The binder covers a surface of a glutaredoxin domain-containing protein from the Asgard group, where a helix rich in lysine and arginine lies beside loops bearing methionine, tyrosine and threonine.

Target sequence: MKFEDIKIPGEIVNIDGEKQTNDIFVLALSTCQWCNKGKKWLQENSYKYRYIDVDKVPFDDKREFKRAVSKFFNTMVRYPFLIVDGDKFYAGFNIDNWKEMFLE

Starting minibinder, 89 residues: NKEEEIEELIDIYEDIFDLLQAKGDDKRYMRLYQKLSAKEEKIISAIKDGKDKAKFKQLFNRVLAAYKADDDDALEKAIDALLKFAKSQ

The two are predicted to dock like this:
């Protein structure tokens, strides 16, 4: 099973950036403080990334998506949830751990 | 069946974290998130062992009801009751 096989239940927002080595996908809540800090940090460092605010999708779709992501990575989803190249993850926002996930 | 009940309880537990994080800058909600997170291993283990699933469901539903009612004092009391029960496990 590939991460790309998981149905994304809502609108993906694409943010352009000069640093495009990795596919950076952030699962977020639109009002989550740490999510917004993570998005701001990516933007300030010129990373291309995409995100979904899962609080904007129907509740049952969010729950099914969260369960699928949790099974795929064998972990509980906590926001922000960073997914890199569809095969690496970090639950939460930590600059050093996020930087370790990215290839230069 | 029992596996399905455990799965449902874990889903509700996860929903509670989503609700607390959705309040963004609210210091009370973030404090409650951190308190609940500190007990996560015990709560998940107790749910999977299946000894008091009905009590966890009652406590989780109390948290959800307080959130739905937009009653922050009731929400904190409900989370504190859940944490107190988890401590006794």
């Amino acid at each position: 099973m590939k991460f790309e096989d998981i149905k994304i239940p809502g609108e993906i927002v694409n943010i352009d950036g000069e640093k495009q080595t990795n596919d950076i996908f952030v699962l977020a809540l639109s009002t989550c403080q740490w999510c917004n800090k993570g998005k701001k940090w990516l933007q300030e460092n010129s990373y291309k990334y995409r995100y979904i605010d899962v609080d904007k999708v129907p509740f049952d779709d969010k729950r099914e998506f969260k369960r699928a992501v949790s099974k795929f990575f064998n972990t509980m989803v906590r926001y922000p949830f960073l997914i890199v190249d569809g095969d690496k993850f970090y639950a939460g926002f930590n600059i050093d751990n996020w930087k370790e996930m990215f290839l230069e | 069946n029992k596996e399905e009940e455990i799965e449902e309880l874990i889903d509700i537990y996860e929903d509670i974290f989503d609700l607390l994080q959705a309040k963004g800058d609210d210091k009370r909600y973030m404090r409650l998130y951190q308190k609940l997170s500190a007990k996560e291993e015990k709560i998940i283990s107790a749910i999977k062992d299946g000894k008091d699933k009905a009590k966890f469901k009652q406590l989780f539903n109390r948290v959800l009801a307080a959130y739905k009612a937009d009653d922050d004092d009731a929400l904190e009391k409900a989370i504190d009751a859940l944490l107190k029960f988890a401590k006794s496990q």

Every structure and binding effect here, however plausible, is computed and not measured. Each variant is compared with the parent sequence, the best design so far. Substitutions always refer to the binder.

## Variant 1: Q21H

Q21, in the binder's first helix, rests against target Y79 and hydrogen-bonds to its backbone. Which is predicted to bind more tightly, Q21H or the parent sequence?

The parent sequence. The variant has no reliable placement, perhaps because a rigid histidine cannot reach the backbone as glutamine does.

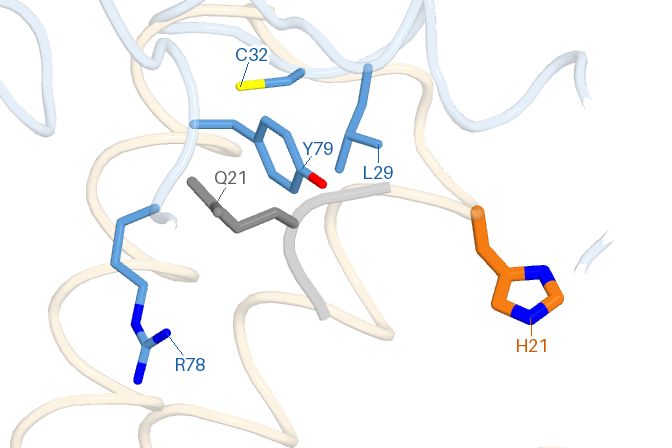
Q21H overlaid on the parent pose near target R78 and Y79, with the old side chain gray, the new one orange and target residues blue. These views use one predicted model apiece and draw its polar contacts as dashes; the text goes by what most predictions agree on, which may be fewer bonds.

## Variant 2: Y33V

Y33, in the binder's second helix, lies against target R78. How does Y33V change predicted affinity?

It falls sharply, and the binding mode becomes uncertain. An aromatic ring offers arginine a broad face that the short valine probably cannot replace.

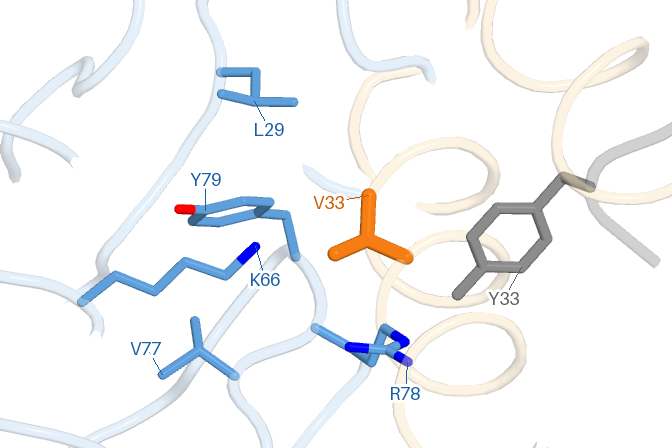
Y33V overlaid on the parent pose near target R78 and Y79.

## Variant 3: Q21Y + A22F

Binder Q21 contacts target Y79, and neighboring A22 makes a backbone hydrogen bond with target T31. Does Q21Y + A22F make the binder stickier?

No, it is predicted to be much less sticky, with no dependable pose. Losing glutamine's hydrogen bond or crowding in the rings could be responsible.

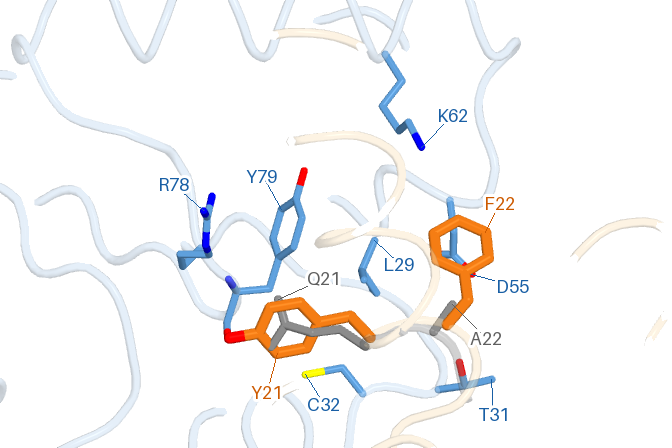
Q21Y + A22F overlaid on the parent pose near target T31 and Y79.

## Variant 4: E14S + G24S + K27P

In the binder, first-helix E14 salt-bridges and hydrogen-bonds to target K66 and touches target M76. Loop residue G24 grazes target T31 and Q33, while second-helix K27 has no lasting contact. Does E14S + G24S + K27P reduce predicted affinity?

Yes, greatly, and the complex is poorly defined. Proline may disturb the helix, but the substitutions cannot be separated here.

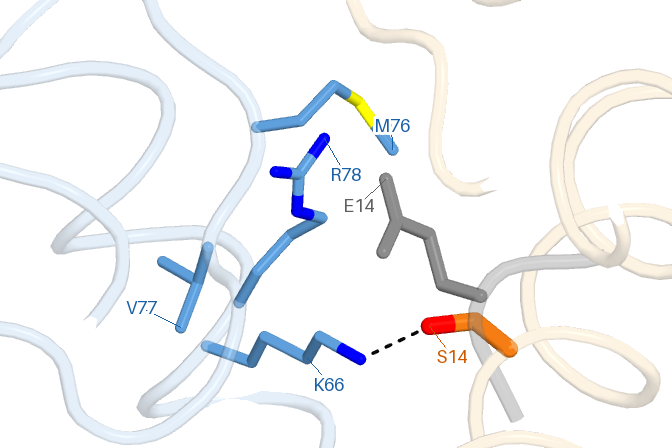
E14S near target K66 and M76.

## Variant 5: D15E

D15, in the binder's first helix, sits against target F59 and forms a salt bridge with target R63. What happens to predicted binding with D15E?

It deteriorates, and no clear pose emerges. The charge is unchanged, so the extra length may misplace the carboxylate.

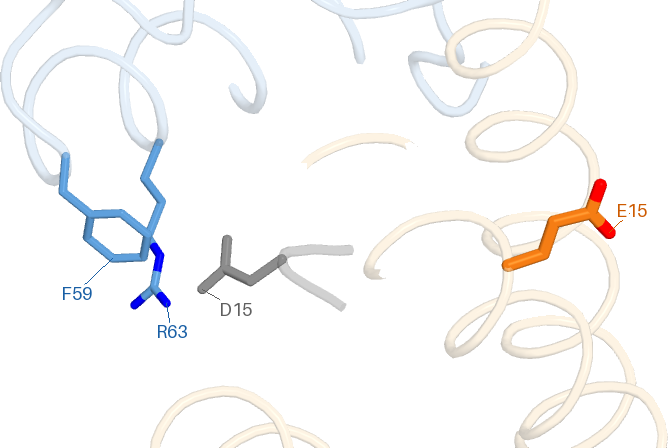
D15E overlaid on the parent pose near target F59 and R63.

## Variant 6: E40K

E40, in the binder's second helix, forms a salt bridge with target R78. Between E40K and the parent sequence, which should bind more tightly?

The parent sequence, by a wide predicted margin. The variant's placement is uncertain, probably because attraction to the arginine becomes repulsion.

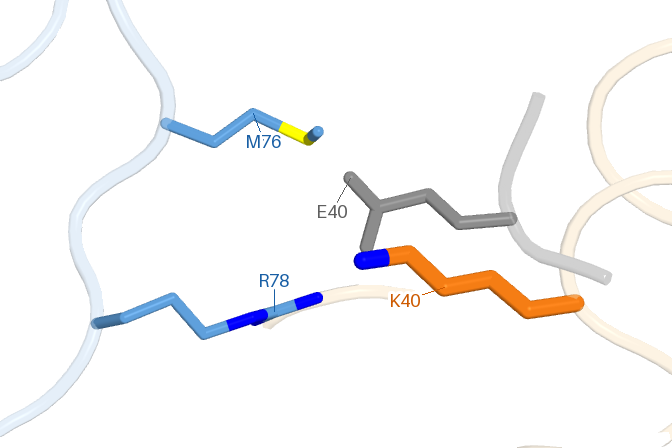
E40K near target M76 and R78.

## Variant 7: E14S

Binder E14 pairs with target K66 and leans on target M76. What does E14S alone do to predicted affinity?

It rises, and this variant becomes the parent sequence. S14 hydrogen-bonds to K66, and binder D15 gains a salt bridge to that lysine. The smaller side chain may let K66 settle among the neighboring acids. The loss in variant 4 therefore probably involves G24S, K27P or both.

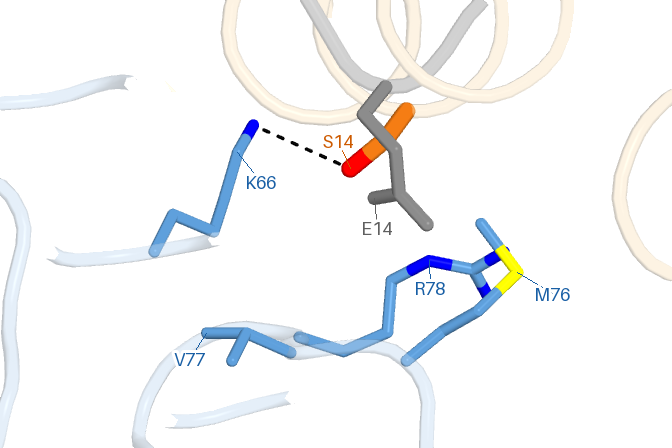
E14S near target K66 and M76.

## Variant 8: F17M + A22M + Y33F

Binder F17, in the first helix, presses on target R78, which binder Y33 now only brushes. Binder A22 bonds through its backbone to target T31. Is F17M + A22M + Y33F stickier?

No, it is predicted to be far less sticky. With no trustworthy pose, contacts cannot show which substitution matters.

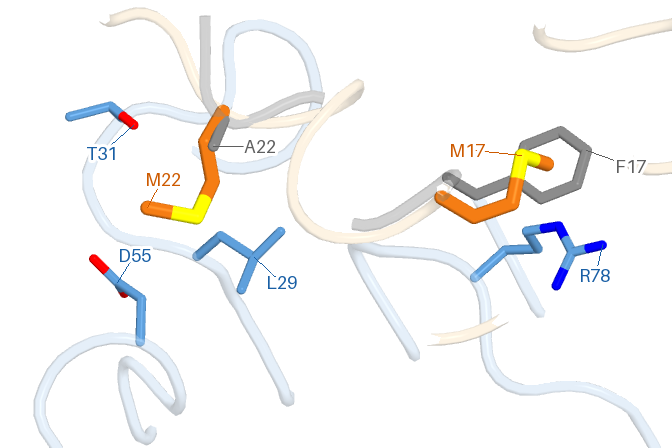
A22M and F17M near target L29, T31, D55 and R78.

## Variant 9: D15E + F17W + K23E

Binder D15 contacts target F59, R63 and K66, and F17 meets target R78. K23, ending the binder's first helix, skims target T31. Does D15E + F17W + K23E lower predicted affinity?

Yes, steeply, leaving the pose unresolved. D15E is already unfavorable in variant 5, though the others may contribute.

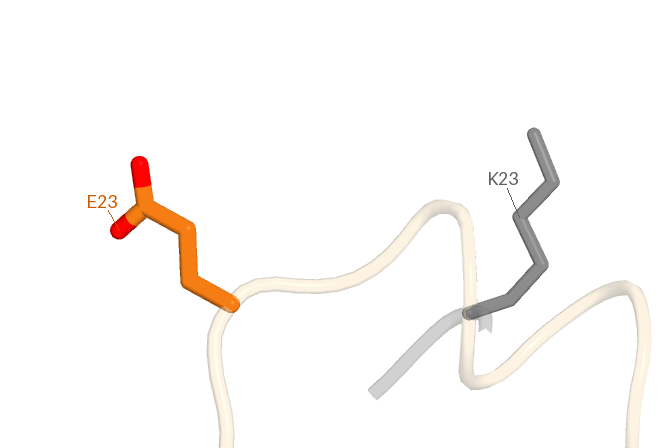
K23E overlaid on the parent pose, with no target residue close enough to draw.

## Variant 10: A22M

Binder A22 meets target T31 through a backbone hydrogen bond. How does predicted binding respond to A22M alone?

It deteriorates badly, with no settled pose. Methionine has the same backbone, so the lost methyl's simple contacts offer no explanation; the longer side chain may be hard to accommodate in this parent sequence. It could account for variant 8.

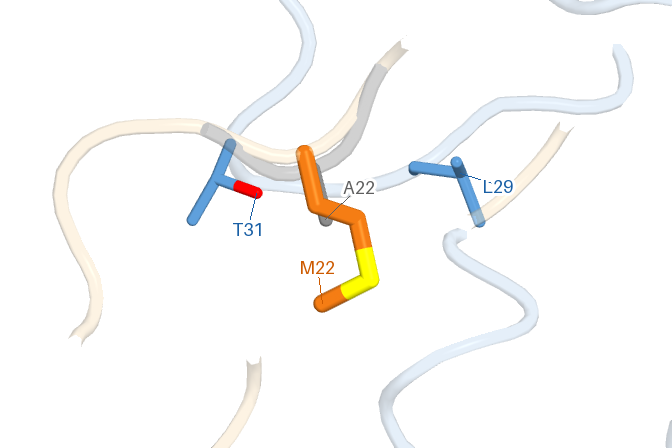
A22M near target L29 and T31.

## Variant 11: E40R

Binder E40 pairs with target R78. Which has the tighter predicted binding, E40R or the parent sequence?

The parent sequence, by far. R40 rests on target M76 but brings positive charge close to R78, and binder F17 loses its contact with that arginine. As with lysine, repulsion is the likely cause.

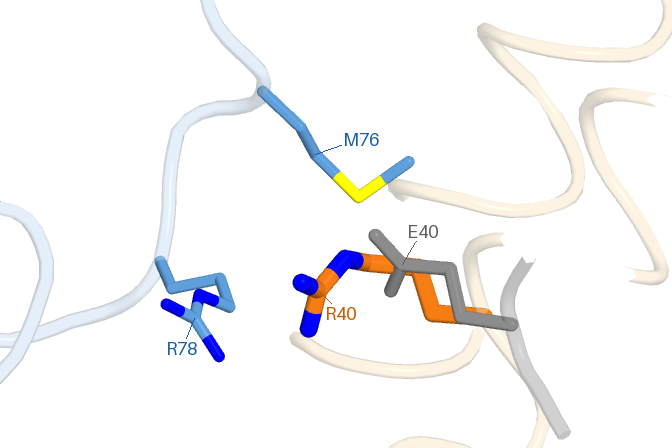
E40R near target M76 and R78.

## Variant 12: F17M

Binder F17 lies against target R78. How does predicted affinity move with F17M alone?

It holds about steady, and the parent sequence stays. M17 still lies against R78, suggesting that a ring is optional here. Binder D15 loses its salt bridge to target K66, and binder D18 its contact with target Y79, at little apparent cost.

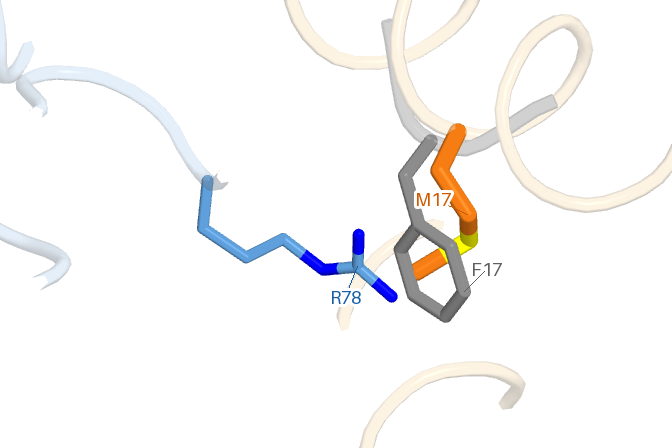
F17M beside target R78.

## Variant 13: I10L + S14D + D18N

Along the binder's first helix, I10 grazes target M76, S14 hydrogen-bonds to target K66, and D18 salt-bridges target K62 and K66 while touching Y79. Does I10L + S14D + D18N make the binder stickier?

No, predicted stickiness drops heavily, and the placement is unreliable. Neutralizing D18 is a plausible cause, as is restoring an acid at position 14.

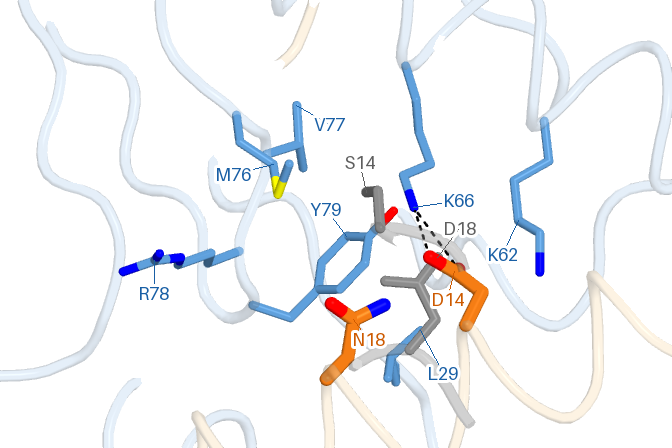
D18N and S14D near target K62, K66 and Y79.

## Variant 14: S14H

Binder S14 hydrogen-bonds to target K66. Does S14H weaken predicted affinity?

Yes, severely, and no convincing pose remains. Serine outperforms both histidine and glutamate, which suggests limited room beside the lysine.

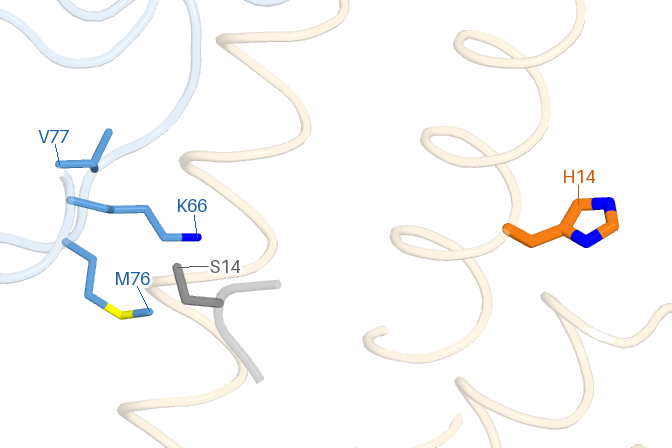
S14H overlaid on the parent pose near target K66 and M76.

## Variant 15: D18N + A22G

Binder D18 pairs with target K62 and K66, and A22 bonds to target T31. What becomes of predicted binding with D18N + A22G?

It gets much worse, with the pose in doubt. Asparagine gives up the charge that suits the lysines, and glycine may loosen the helix; neither is tested alone.

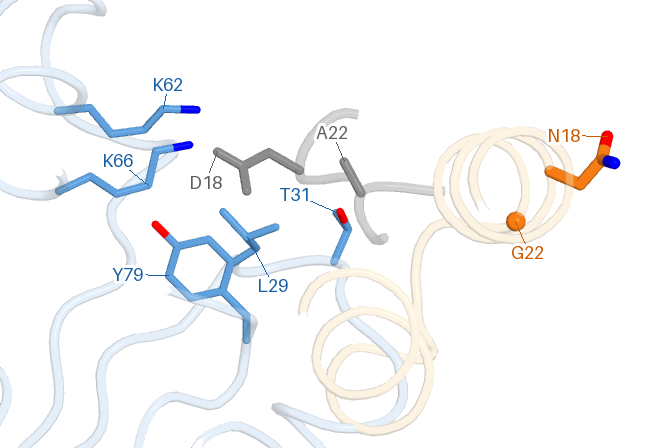
D18N + A22G overlaid on the parent pose near target T31, K62 and K66.

## Variant 16: D15W + E40Y

Binder D15 pairs with target R63 and K66 beside F59, and binder E40 with target R78. Which is expected to bind more tightly, D15W + E40Y or the parent sequence?

The parent sequence is far ahead in the prediction, and the variant lacks a dependable pose. Neutral rings probably cannot stand in for acids on this positive surface.

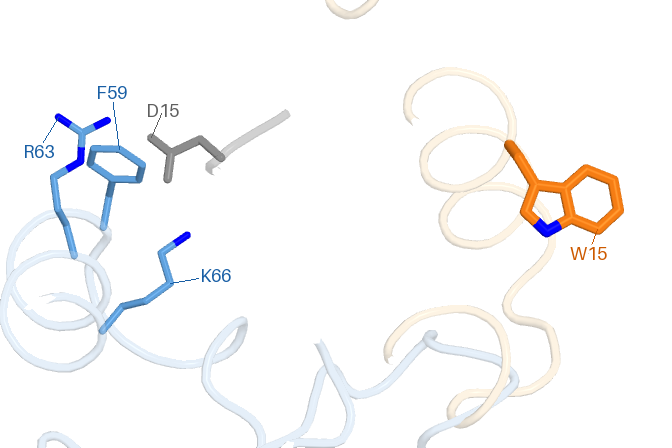
D15W overlaid on the parent pose near target F59, R63 and K66.

## Variant 17: A22V + K23N + Y33N

Binder A22 bonds to target T31, K23 skims that threonine, and Y33 brushes target R78. How does A22V + K23N + Y33N alter predicted affinity?

It falls sharply, with no clear binding mode. Losing the ring at position 33 echoes variant 2, though valine and asparagine are also poor helix formers.

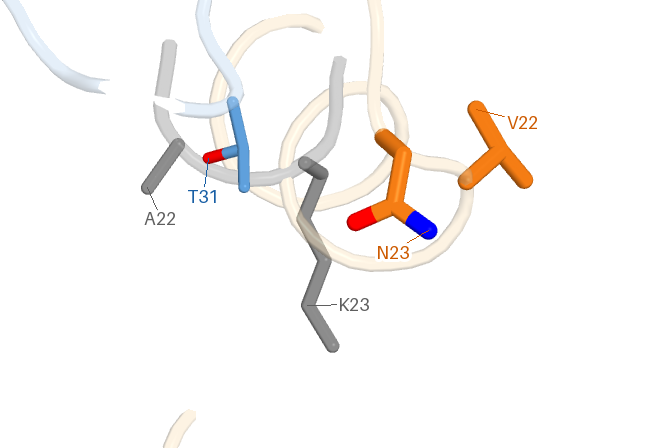
A22V and K23N overlaid on the parent pose near target T31.

## Variant 18: F17M + G24N + D25S

Binder F17 meets target R78. In the binder's loop, G24 shares a backbone hydrogen bond with target T31, and D25 rests on target Q33. Is F17M + G24N + D25S stickier?

Yes, it is predicted to be much stickier, and it becomes the parent sequence. M17 stays against R78. N24 nestles against target C32 and hydrogen-bonds with Q33, including its backbone, while S25 only grazes Q33. Binder M30 now reaches target W34. Since F17M alone changes little, the loop substitutions probably drive the gain, though their shares are unknown.

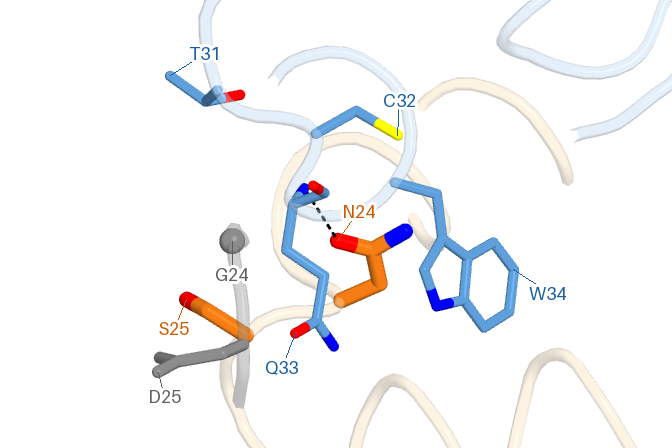
G24N and D25S near target T31, C32, Q33 and W34, with the earlier binder overlaid on the variant's pose.

## Variant 19: A22M + M30E

Binder A22 bonds to target T31, and second-helix M30 lies against target W34. Does A22M + M30E reduce predicted affinity?

No, it raises it, and both substitutions are kept. M22 retains the backbone bond and reaches target L29 and D55, while E30 both touches and hydrogen-bonds to W34. The contrast with variant 10 suggests that the altered loop makes room for methionine, or that M30E outweighs its cost.

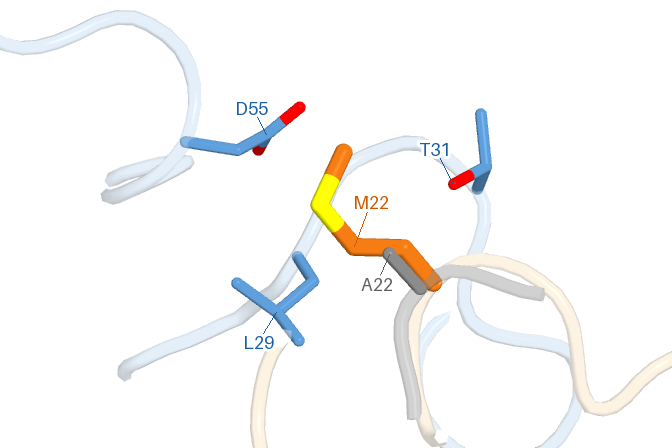
A22M near target L29, T31 and D55.

## The resulting design

The best design overall carries E14S + F17M + A22M + G24N + D25S + M30E. It has a confidently modelled interface and is predicted to bind far better than the start.

Final sequence: NKEEEIEELIDIYSDIMDLLQMKNSDKRYERLYQKLSAKEEKIISAIKDGKDKAKFKQLFNRVLAAYKADDDDALEKAIDALLKFAKSQ

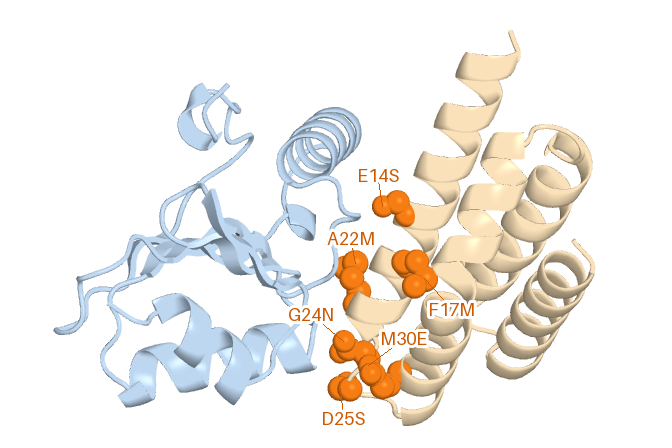
The whole final complex, with the target pale blue, the binder pale orange and side chains that differ from the start as orange spheres.

## What the target wants

The predictions favor acids facing the target's positive residues: binder E8, D11 and D15 toward R63, D11 also toward R67, D18 toward K62 and K66, and E40 toward R78. Binder position 14 does best with a small serine that hydrogen-bonds to K66.

Around target R78, they favor tyrosine at binder position 33 and accept phenylalanine or methionine at 17. Binder Q21 holds the backbone of target Y79, while binder Y13 and I44 cover target M76. Toward target C32, Q33 and W34, the favored arrangement has hydrogen-bonding N24 and E30, accompanied by S25 and M22, all introduced in combinations.

The predictions disfavor positive charge at binder position 40, a longer acid at 15, histidine at 14 or 21, and valine at 33. Methionine at 22 is favored only alongside the later substitutions, so its value needs judging in the sequence that surrounds it.